The target was a DUF3253 domain-containing protein from Limnobacter, or possibly a single domain of it. Its site combined an extended strand near the N-terminus with a neighboring helical surface, and the binder was a 120-residue nanobody. Every structure and outcome here was computed, with a model's assessment of the interface standing in for any binding measurement.

Target sequence: MNSADIDLPNAILTLLAQRRAGASICPSEVARQVGGADWRSWMEPVRQAGRQLAQEGRLRVTQKDATLDPTKPWHGAIRFRLPD

Starting nanobody: EVQLVESGGGLVQPGGSLRLSCTTSTSISSLYAVGWYRQAPGKQRELVASILSDGNTYYADSMKGRFTISRDNARNTVFLEMNNLTTEDTAVYYCNALRWINRTKVGRYWGQGTQVTVSS

The two are predicted to dock like this:
Amino acid sequence: MNSADIDLPNAILTLLAQRRAGASICPSEVARQVGGADWRSWMEPVRQAGRQLAQEGRLRVTQKDATLDPTKPWHGAIRFRLPD
Amino acid sequence: EVQLVESGGGLVQPGGSLRLSCTTSTSISSLYAVGWYRQAPGKQRELVASILSDGNTYYADSMKGRFTISRDNARNTVFLEMNNLTTEDTAVYYCNALRWINRTKVGRYWGQGTQVTVSS
């Protein structure tokens, strides 16, 4: 088996680019794509990558109808979307 | 780079037990996840168990509470206790680790594997 470096921002943006305009994705969709059955081990890395993208203005993180501040703590279910 | 070395595999009778060890070349406290996979001949590799840096553990449904994953940070070792083994558990068992490379990249590392054979 090969070791690999996984670029999580790219994985997030690639998955969003495959969806319809305006669509959102759950972090677990990305985690399942990179980790398969081990997706739970990937959830925090994916959330962190989404936070980083949002801080850079390249992603919008939402909860229900609200855009979250990527510099503050957040909990519960979130969704990733391309910025407006 | 993280080096992972598995040990503890071998031949065991059905109903028996084994403990697998995975020793890491870096401090295990710096790894954010360590897990075990297995691959039997002709089958896809499947998750067995994982332990995250926060201590949470996860098991594949097929293990039915027979397997326990644990870690010993002082010895840089993650264990897989396997009980009530059956011939269906025969496989090469691989250790897997995830480590932050930077804020957004994760390194995924594999060991060479240890053979477990359950046979009467």
């Amino acid at each position: 088996m090969n070791s690999a470096d996984i670029d999580l921002p790219n994985a997030i943006l690639t998955l969003l680019a495959q969806r319809r305009a305006g669509a959102s994705i759950c972090p677990s969709e990305v985690a399942r794509q990179v980790g398969g059955a081990d997706w739970r081990s990937w959830m925090e890395p994916v959330r962190q990558a989404g936070r980083q993208l949002a801080q850079e203005g390249r992603l919008r993180v939402t909860q229900k109808d609200a855009t979250l501040d990527p510099t503050k703590p957040w909990h519960g279910a979130i969704r990733f979307r391309l910025p407006d | 780079e993280v080096q992972l070395v598995e040990s503890g595999g071998g031949l065991v009778q059905p109903g028996g037990s084994l403990r697998l060890s995975c020793t890491t070349s870096t401090s295990i406290s710096s790894l954010y996840a360590v897990g075990w996979y297995r691959q039997a001949p002709g089958k896809q590799r499947e998750l067995v168990a994982s332990i995250l840096s926060d201590g949470n553990t996860y098991y594949a449904d097929s293990m039915k509470g027979r397997f326990t994953i644990s870690r010993d940070n002082a010895r840089n070792t993650v264990f897989l206790e396997m009980n009530n083994l059956t011939t269906e558990d025969t496989a090469v068992y691989y250790c897997n680790a995830l480590r932050w490379i930077n804020r957004t990249k994760v390194g995924r590392y594999w060991g060479q594997g240890t053979q477990v054979t359950v046979s009467s």

Residues are numbered sequentially along each chain, without an antibody numbering scheme. At the start, the nanobody's CDR3 loop lay along the target's strand, with V106 and R108 making backbone hydrogen bonds to target I6 and A4, and T104 continuing the pairing at target L8. CDR1, CDR2 and part of the framework faced the target's surface from A37 to P45. Each variant was built on the best design so far, called the parent sequence.

L98→Q was predicted to make the nanobody a looser binder than the parent sequence. This CDR3 leucine had packed against target S41 and W42, and with glutamine the model found no convincing arrangement of the complex. A polar amide may be a poor substitute for a hydrocarbon beside the tryptophan ring.

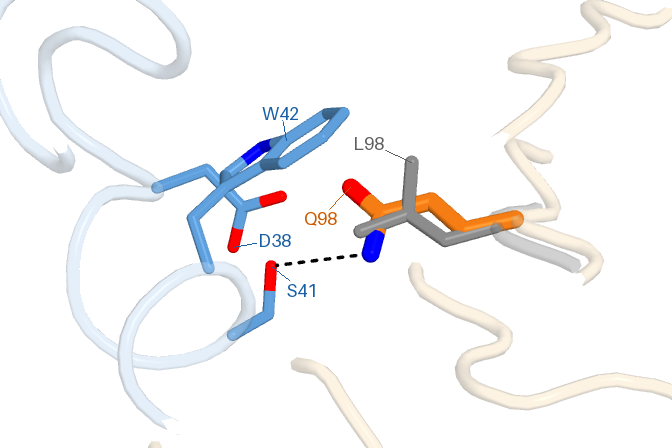
L98→Q near target D38, S41 and W42, with the old side chain in gray, the new one in orange and target residues in blue. Only one of the repeated predictions is pictured each time, with dashes for its possible hydrogen bonds; some don't hold up in repeat predictions, and the text doesn't count them.

The N102→T variant's affinity was estimated to be higher than that of the parent sequence, and the replacement was carried forward. Neither residue at this CDR3 position touched the target consistently. Elsewhere, binder R108 gained a hydrogen bond to the backbone of target V34, while binder I101 and R103 lost contacts with target D5 and Q55, respectively. The contacts do not readily explain the gain, though threonine may have influenced the loop's shape.

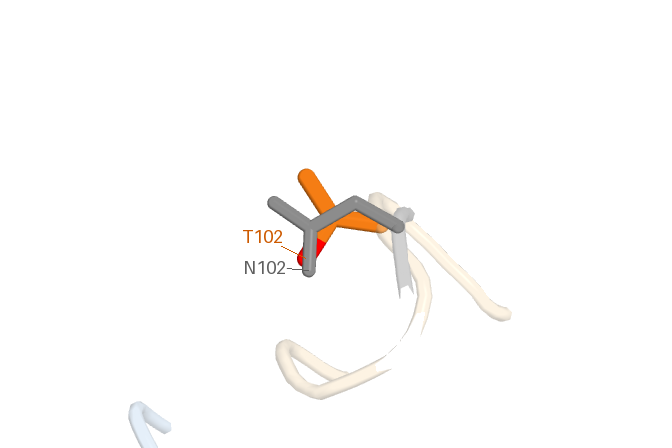
N102→T, with no target residue close enough to be drawn.

The L98→V variant was expected to show much weaker binding than the parent sequence. Leucine had rested on target W42, whereas the valine version could not be placed reliably. Since both polar glutamine and nonpolar valine fell short, leucine's particular reach and shape seem to matter along with its hydrophobicity.

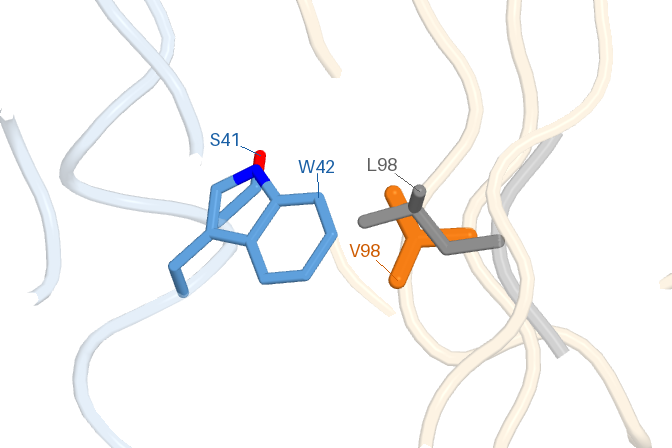
L98→V beside target S41 and W42.

T104→I likely made the nanobody a far looser binder, according to the model. Besides its backbone bond to target L8, this CDR3 threonine had packed on target P9, A49 and Q52. Isoleucine left the complex without a dependable structure, perhaps because a bulkier, wholly nonpolar branch fitted that spot badly.

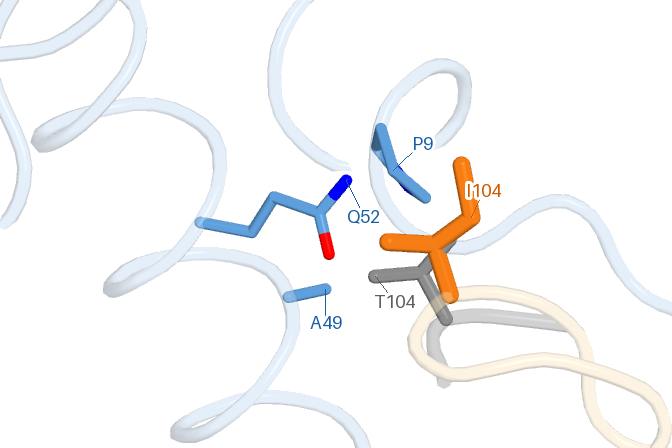
T104→I among target P9, A49 and Q52.

For Y32→R + A33→F, affinity was estimated to be far below that of the parent sequence. In CDR1, Y32 had packed on target P45 and hydrogen-bonded to the backbone of target S41, which A33 only grazed. No clear binding mode emerged. Either the added charge or a large ring in place of a methyl group could have been responsible.

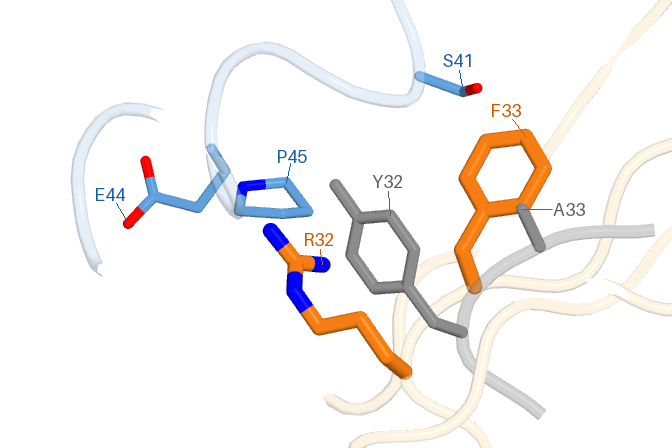
Y32→R + A33→F near target S41, E44 and P45.

The S50→E + V106→I variant was expected to bind much more weakly, and its position on the target was uncertain. S50 in CDR2 had hydrogen-bonded to target S41, while V106 paired with the backbone of target I6 and packed on target W42 and P45. Glutamate might have been repelled by nearby target D38, or isoleucine might have crowded the valine's niche.

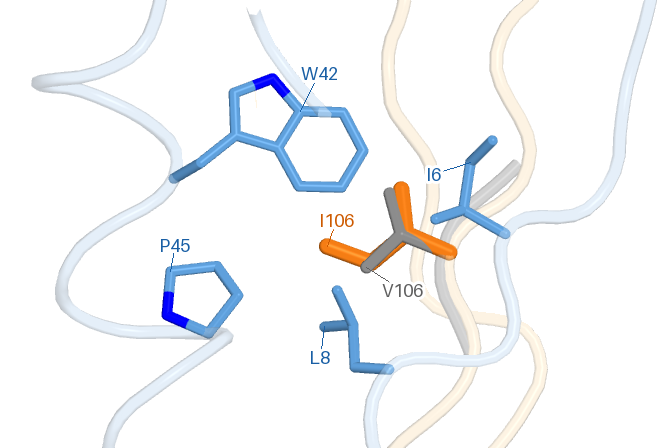
V106→I with target I6, L8, W42 and P45.

L52→V + G107→P + Y109→F was predicted to loosen binding greatly, with no trustworthy complex to inspect. L52 in CDR2 had packed on target S41. In CDR3, G107 had brushed target A4 and D5, and Y109 had rested on target S3. Proline lacks an amide hydrogen and tends to disrupt paired strands, which makes it a plausible but unproven cause.

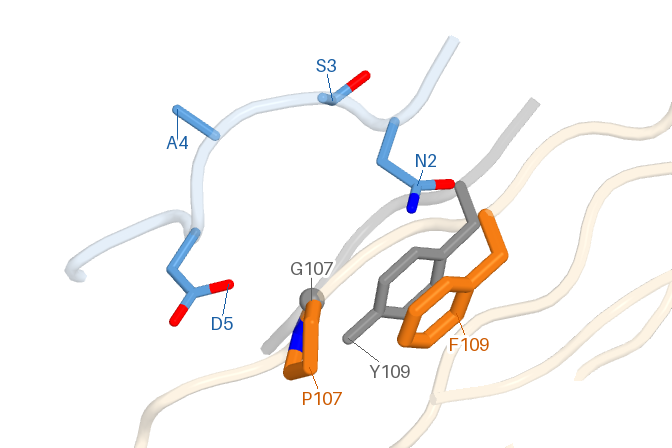
Y109→F and G107→P along target N2, S3, A4 and D5.

The T104→S + R108→K variant's affinity was estimated to be lower than that of the parent sequence. Both positions kept their backbone pairing. Serine still touched target P9 and made a hydrogen bond to target Q52, but gave up threonine's packing on target A49 and Q52. Lysine lost arginine's bond to the backbone of target V34. Either loss could have outweighed the new hydrogen bond.

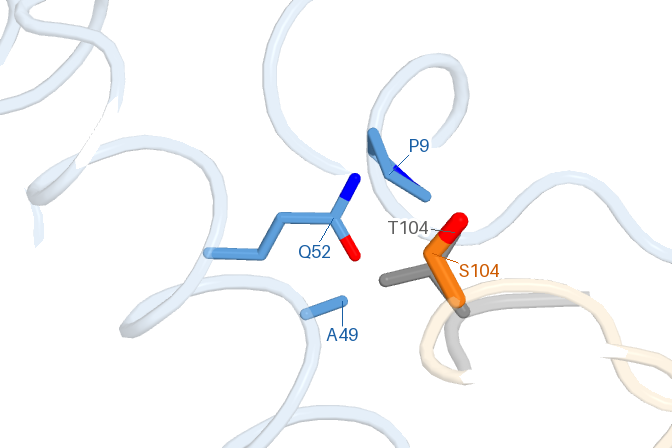
T104→S beside target P9, A49 and Q52.

With L98→P + R108→S, the model pointed to much weaker binding and could not settle on a docked structure. The pair removed both the leucine that met target W42 and the arginine that reached target V34. That fits the earlier sensitivity of position 98, although the two effects could not be separated.

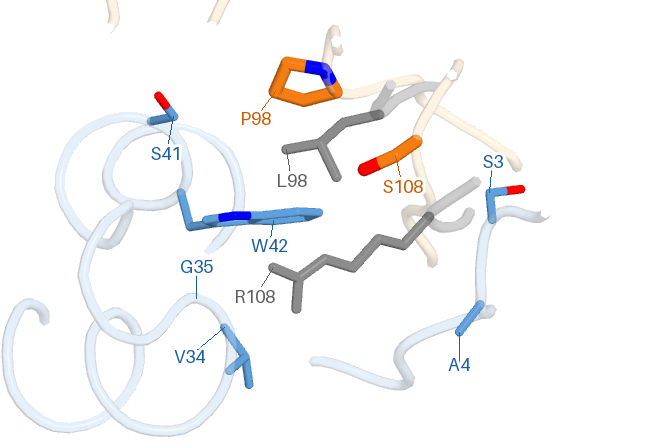
R108→S and L98→P near target A4, V34, S41 and W42.

Y32→F + R108→K was predicted to make binding neither tighter nor looser, so the parent sequence stayed. Phenylalanine kept the packing on target P45 but had no hydroxyl to bond with target S41. Lysine only skimmed target S3 and A4, losing the bonds to target A4 and V34. Other changes may have compensated, as binder W100 gained packing on target L8 and a hydrogen bond to target Q48.

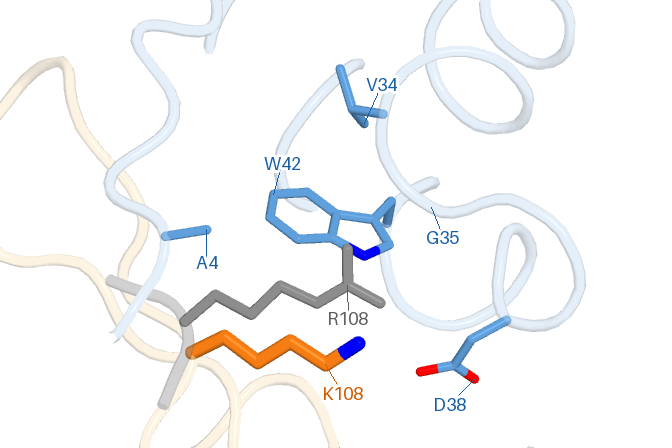
R108→K near target A4, V34, D38 and W42.

The S50→L variant's affinity was estimated to be far lower than that of the parent sequence. Serine's hydrogen bond to target S41 was no longer possible, and the model could not locate the nanobody with confidence. Alongside the earlier variant containing glutamate, this suggests that position 50 suits a small hydrogen-bonding side chain.

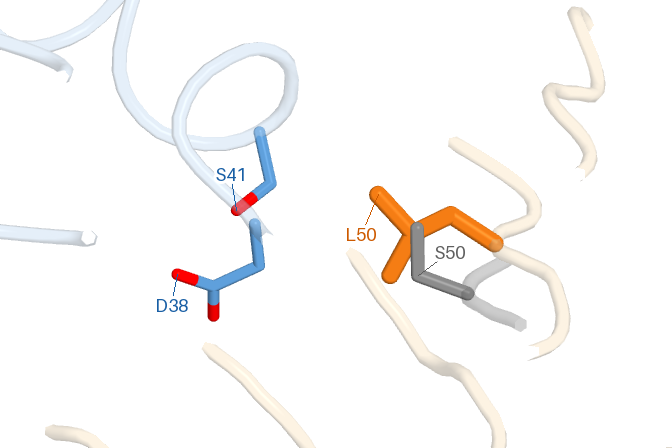
S50→L beside target D38 and S41.

The L98→V + R103→S + R108→K variant was expected to bind far more weakly and yielded no credible complex. Previously, L98 had packed on target W42, the backbone of R103 had bonded to target Q48, and R108 had bonded to target A4 and V34. Valine at 98 had been very damaging alone, so this result says little about the other replacements.

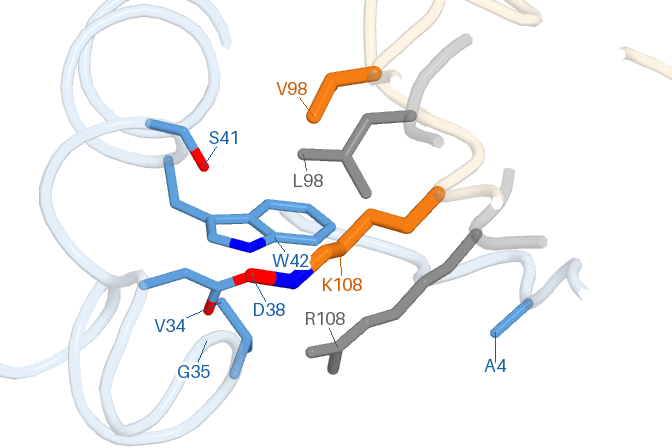
R108→K and L98→V near target A4, V34, S41 and W42.

Y32→I + G107→T was predicted to give a tighter binder, and it became the parent sequence. Isoleucine preserved the packing on target P45 without tyrosine's bond to target S41. Threonine turned glycine's glancing contact into a hydrogen bond with target D5, and its branched side chain generally suits an extended strand. Binder L98 also regained contact with target S41, although binder R108 lost its bonds to target A4 and V34. The gain belonged to the pair.

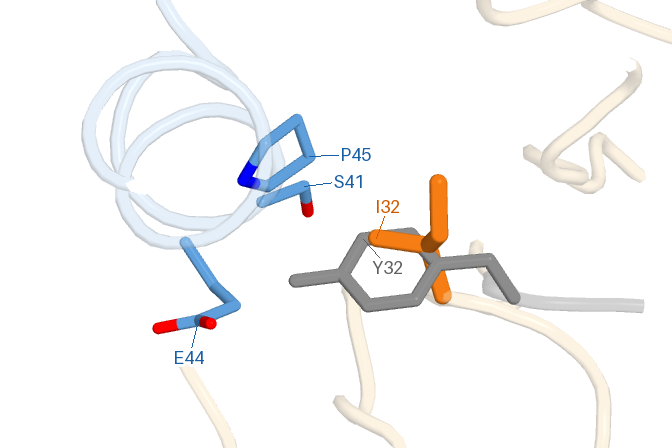
Y32→I beside target S41, E44 and P45.

For Y58→E + R108→G, affinity was estimated to be far lower than that of the parent sequence. The CDR2 tyrosine had packed on target R40, and glutamate kept that contact while adding a salt bridge. Position 108 went from several light contacts to merely brushing target A4. The contacts alone do not explain so large a drop, but the missing aromatic face or a more flexible CDR3 backbone might.

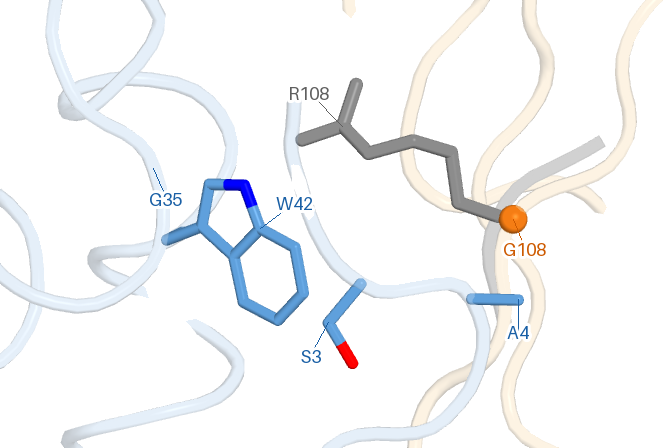
R108→G near target S3, A4, G35 and W42.

The T104→R + Y109→T variant was expected to show stronger binding, and both replacements were carried forward. Arginine kept the backbone bond to target L8 and the packing on target P9. It traded contact with target Q52 for a salt bridge to target D7, despite approaching the like charge of target R58. T109 lightly touched target S3, where tyrosine had by then no stable contact. Binder W100 and V106 also gained packing on target L8, so the benefit may have been spread along the loop.

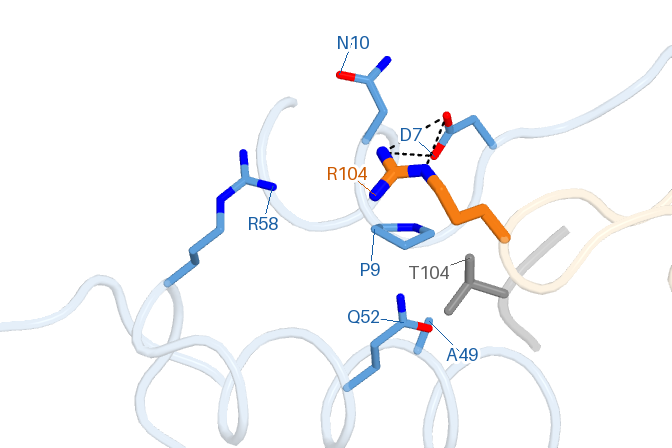
T104→R with target D7, P9, Q52 and R58.

I32→L + R104→T + K105→W was predicted to tighten binding further, giving a new parent sequence. Leucine kept the contact with target P45. The restored T104 gave up the salt bridge but packed on target A49 and Q52 again, with no charge to oppose target R58. Where lysine had touched target I6 and D7, tryptophan covered target D5 through D7 and hydrogen-bonded to D7. Binder R108 recovered its backbone bond to target A4, and binder T109 bonded to target S3. Broader coverage of the strand is a plausible explanation, though no replacement was tested alone.

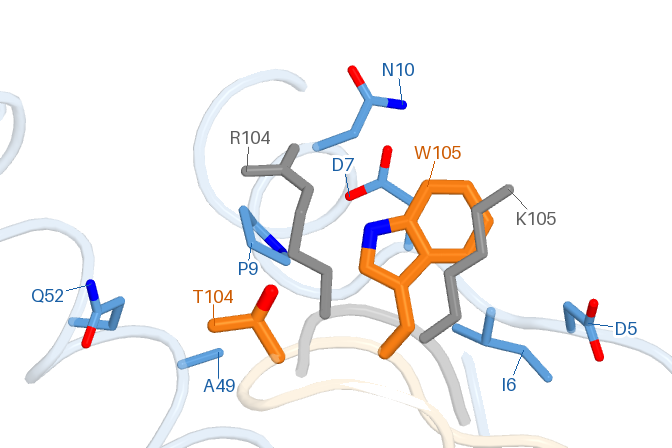
R104→T and K105→W with target D5, I6, D7, P9, A49 and Q52.

The Y58→D + W105→Y variant's affinity was estimated to be far below that of the parent sequence. Aspartate still touched target R40, without forming a salt bridge. Tyrosine at 105 retained the packing and hydrogen bond at target D7 but no longer covered target D5 and I6. The smaller footprint may have hurt, as may the exchange of an aromatic ring for an acid at 58.

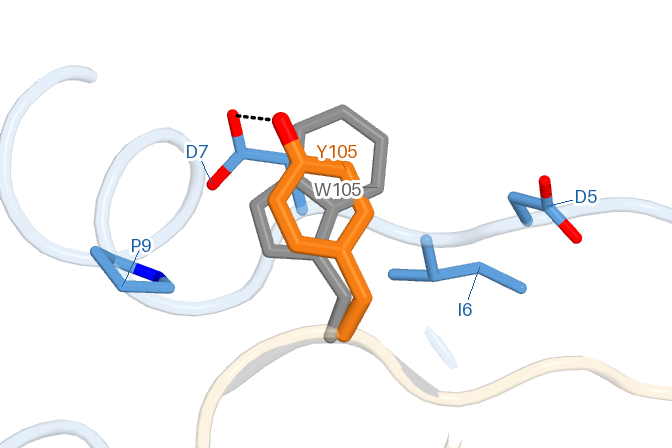
W105→Y along target D5, I6, D7 and P9.

The best design overall was therefore the one produced by I32→L + R104→T + K105→W. Relative to the start it carried Y32→L + N102→T + K105→W + G107→T + Y109→T, and it was predicted to bind far better, with a confidently modelled interface.

Final nanobody: EVQLVESGGGLVQPGGSLRLSCTTSTSISSLLAVGWYRQAPGKQRELVASILSDGNTYYADSMKGRFTISRDNARNTVFLEMNNLTTEDTAVYYCNALRWITRTWVTRTWGQGTQVTVSS

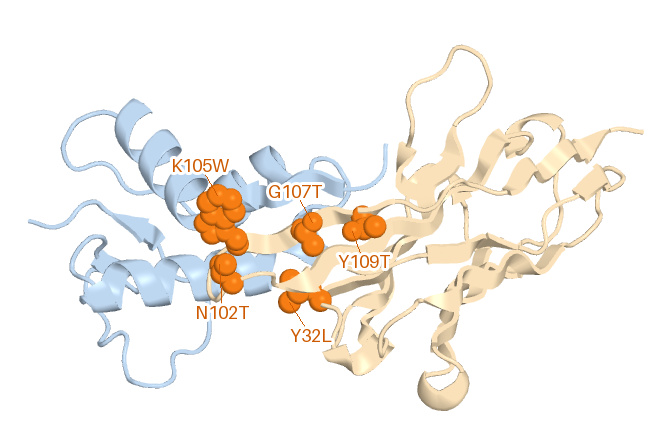
The whole final complex, with the target in pale blue, the binder in pale orange and side chains that differ from the start as orange spheres.

For this target, the predictions favor a CDR3 that pairs with the N-terminal strand through the backbones of binder positions 104, 106 and 108. Along that stretch, the best design used a broad tryptophan at 105 over target D5 to D7, valine at 106 against target W42, and threonines at 107 and 109 to hydrogen-bond with target D5 and S3. Threonine at 104 fitted against target P9, A49 and Q52, though arginine also appeared in an improved variant. Threonine at 102 helped without steady contact.

On the helical surface, the predictions favor leucine at binder position 98 against target S41 and W42, a nonpolar side chain at 32 over target P45, and a small serine at 50 near target D38 and S41. Binder W100 on target P45 and Q48 and binder Y58 on target R40 completed that face, though W100 was never varied. The clearest things to avoid are glutamine or valine at 98, isoleucine at 104 and leucine at 50. Acids at 58, prolines in CDR3 and glycine at 108 also look unpromising, but they appeared only alongside other replacements.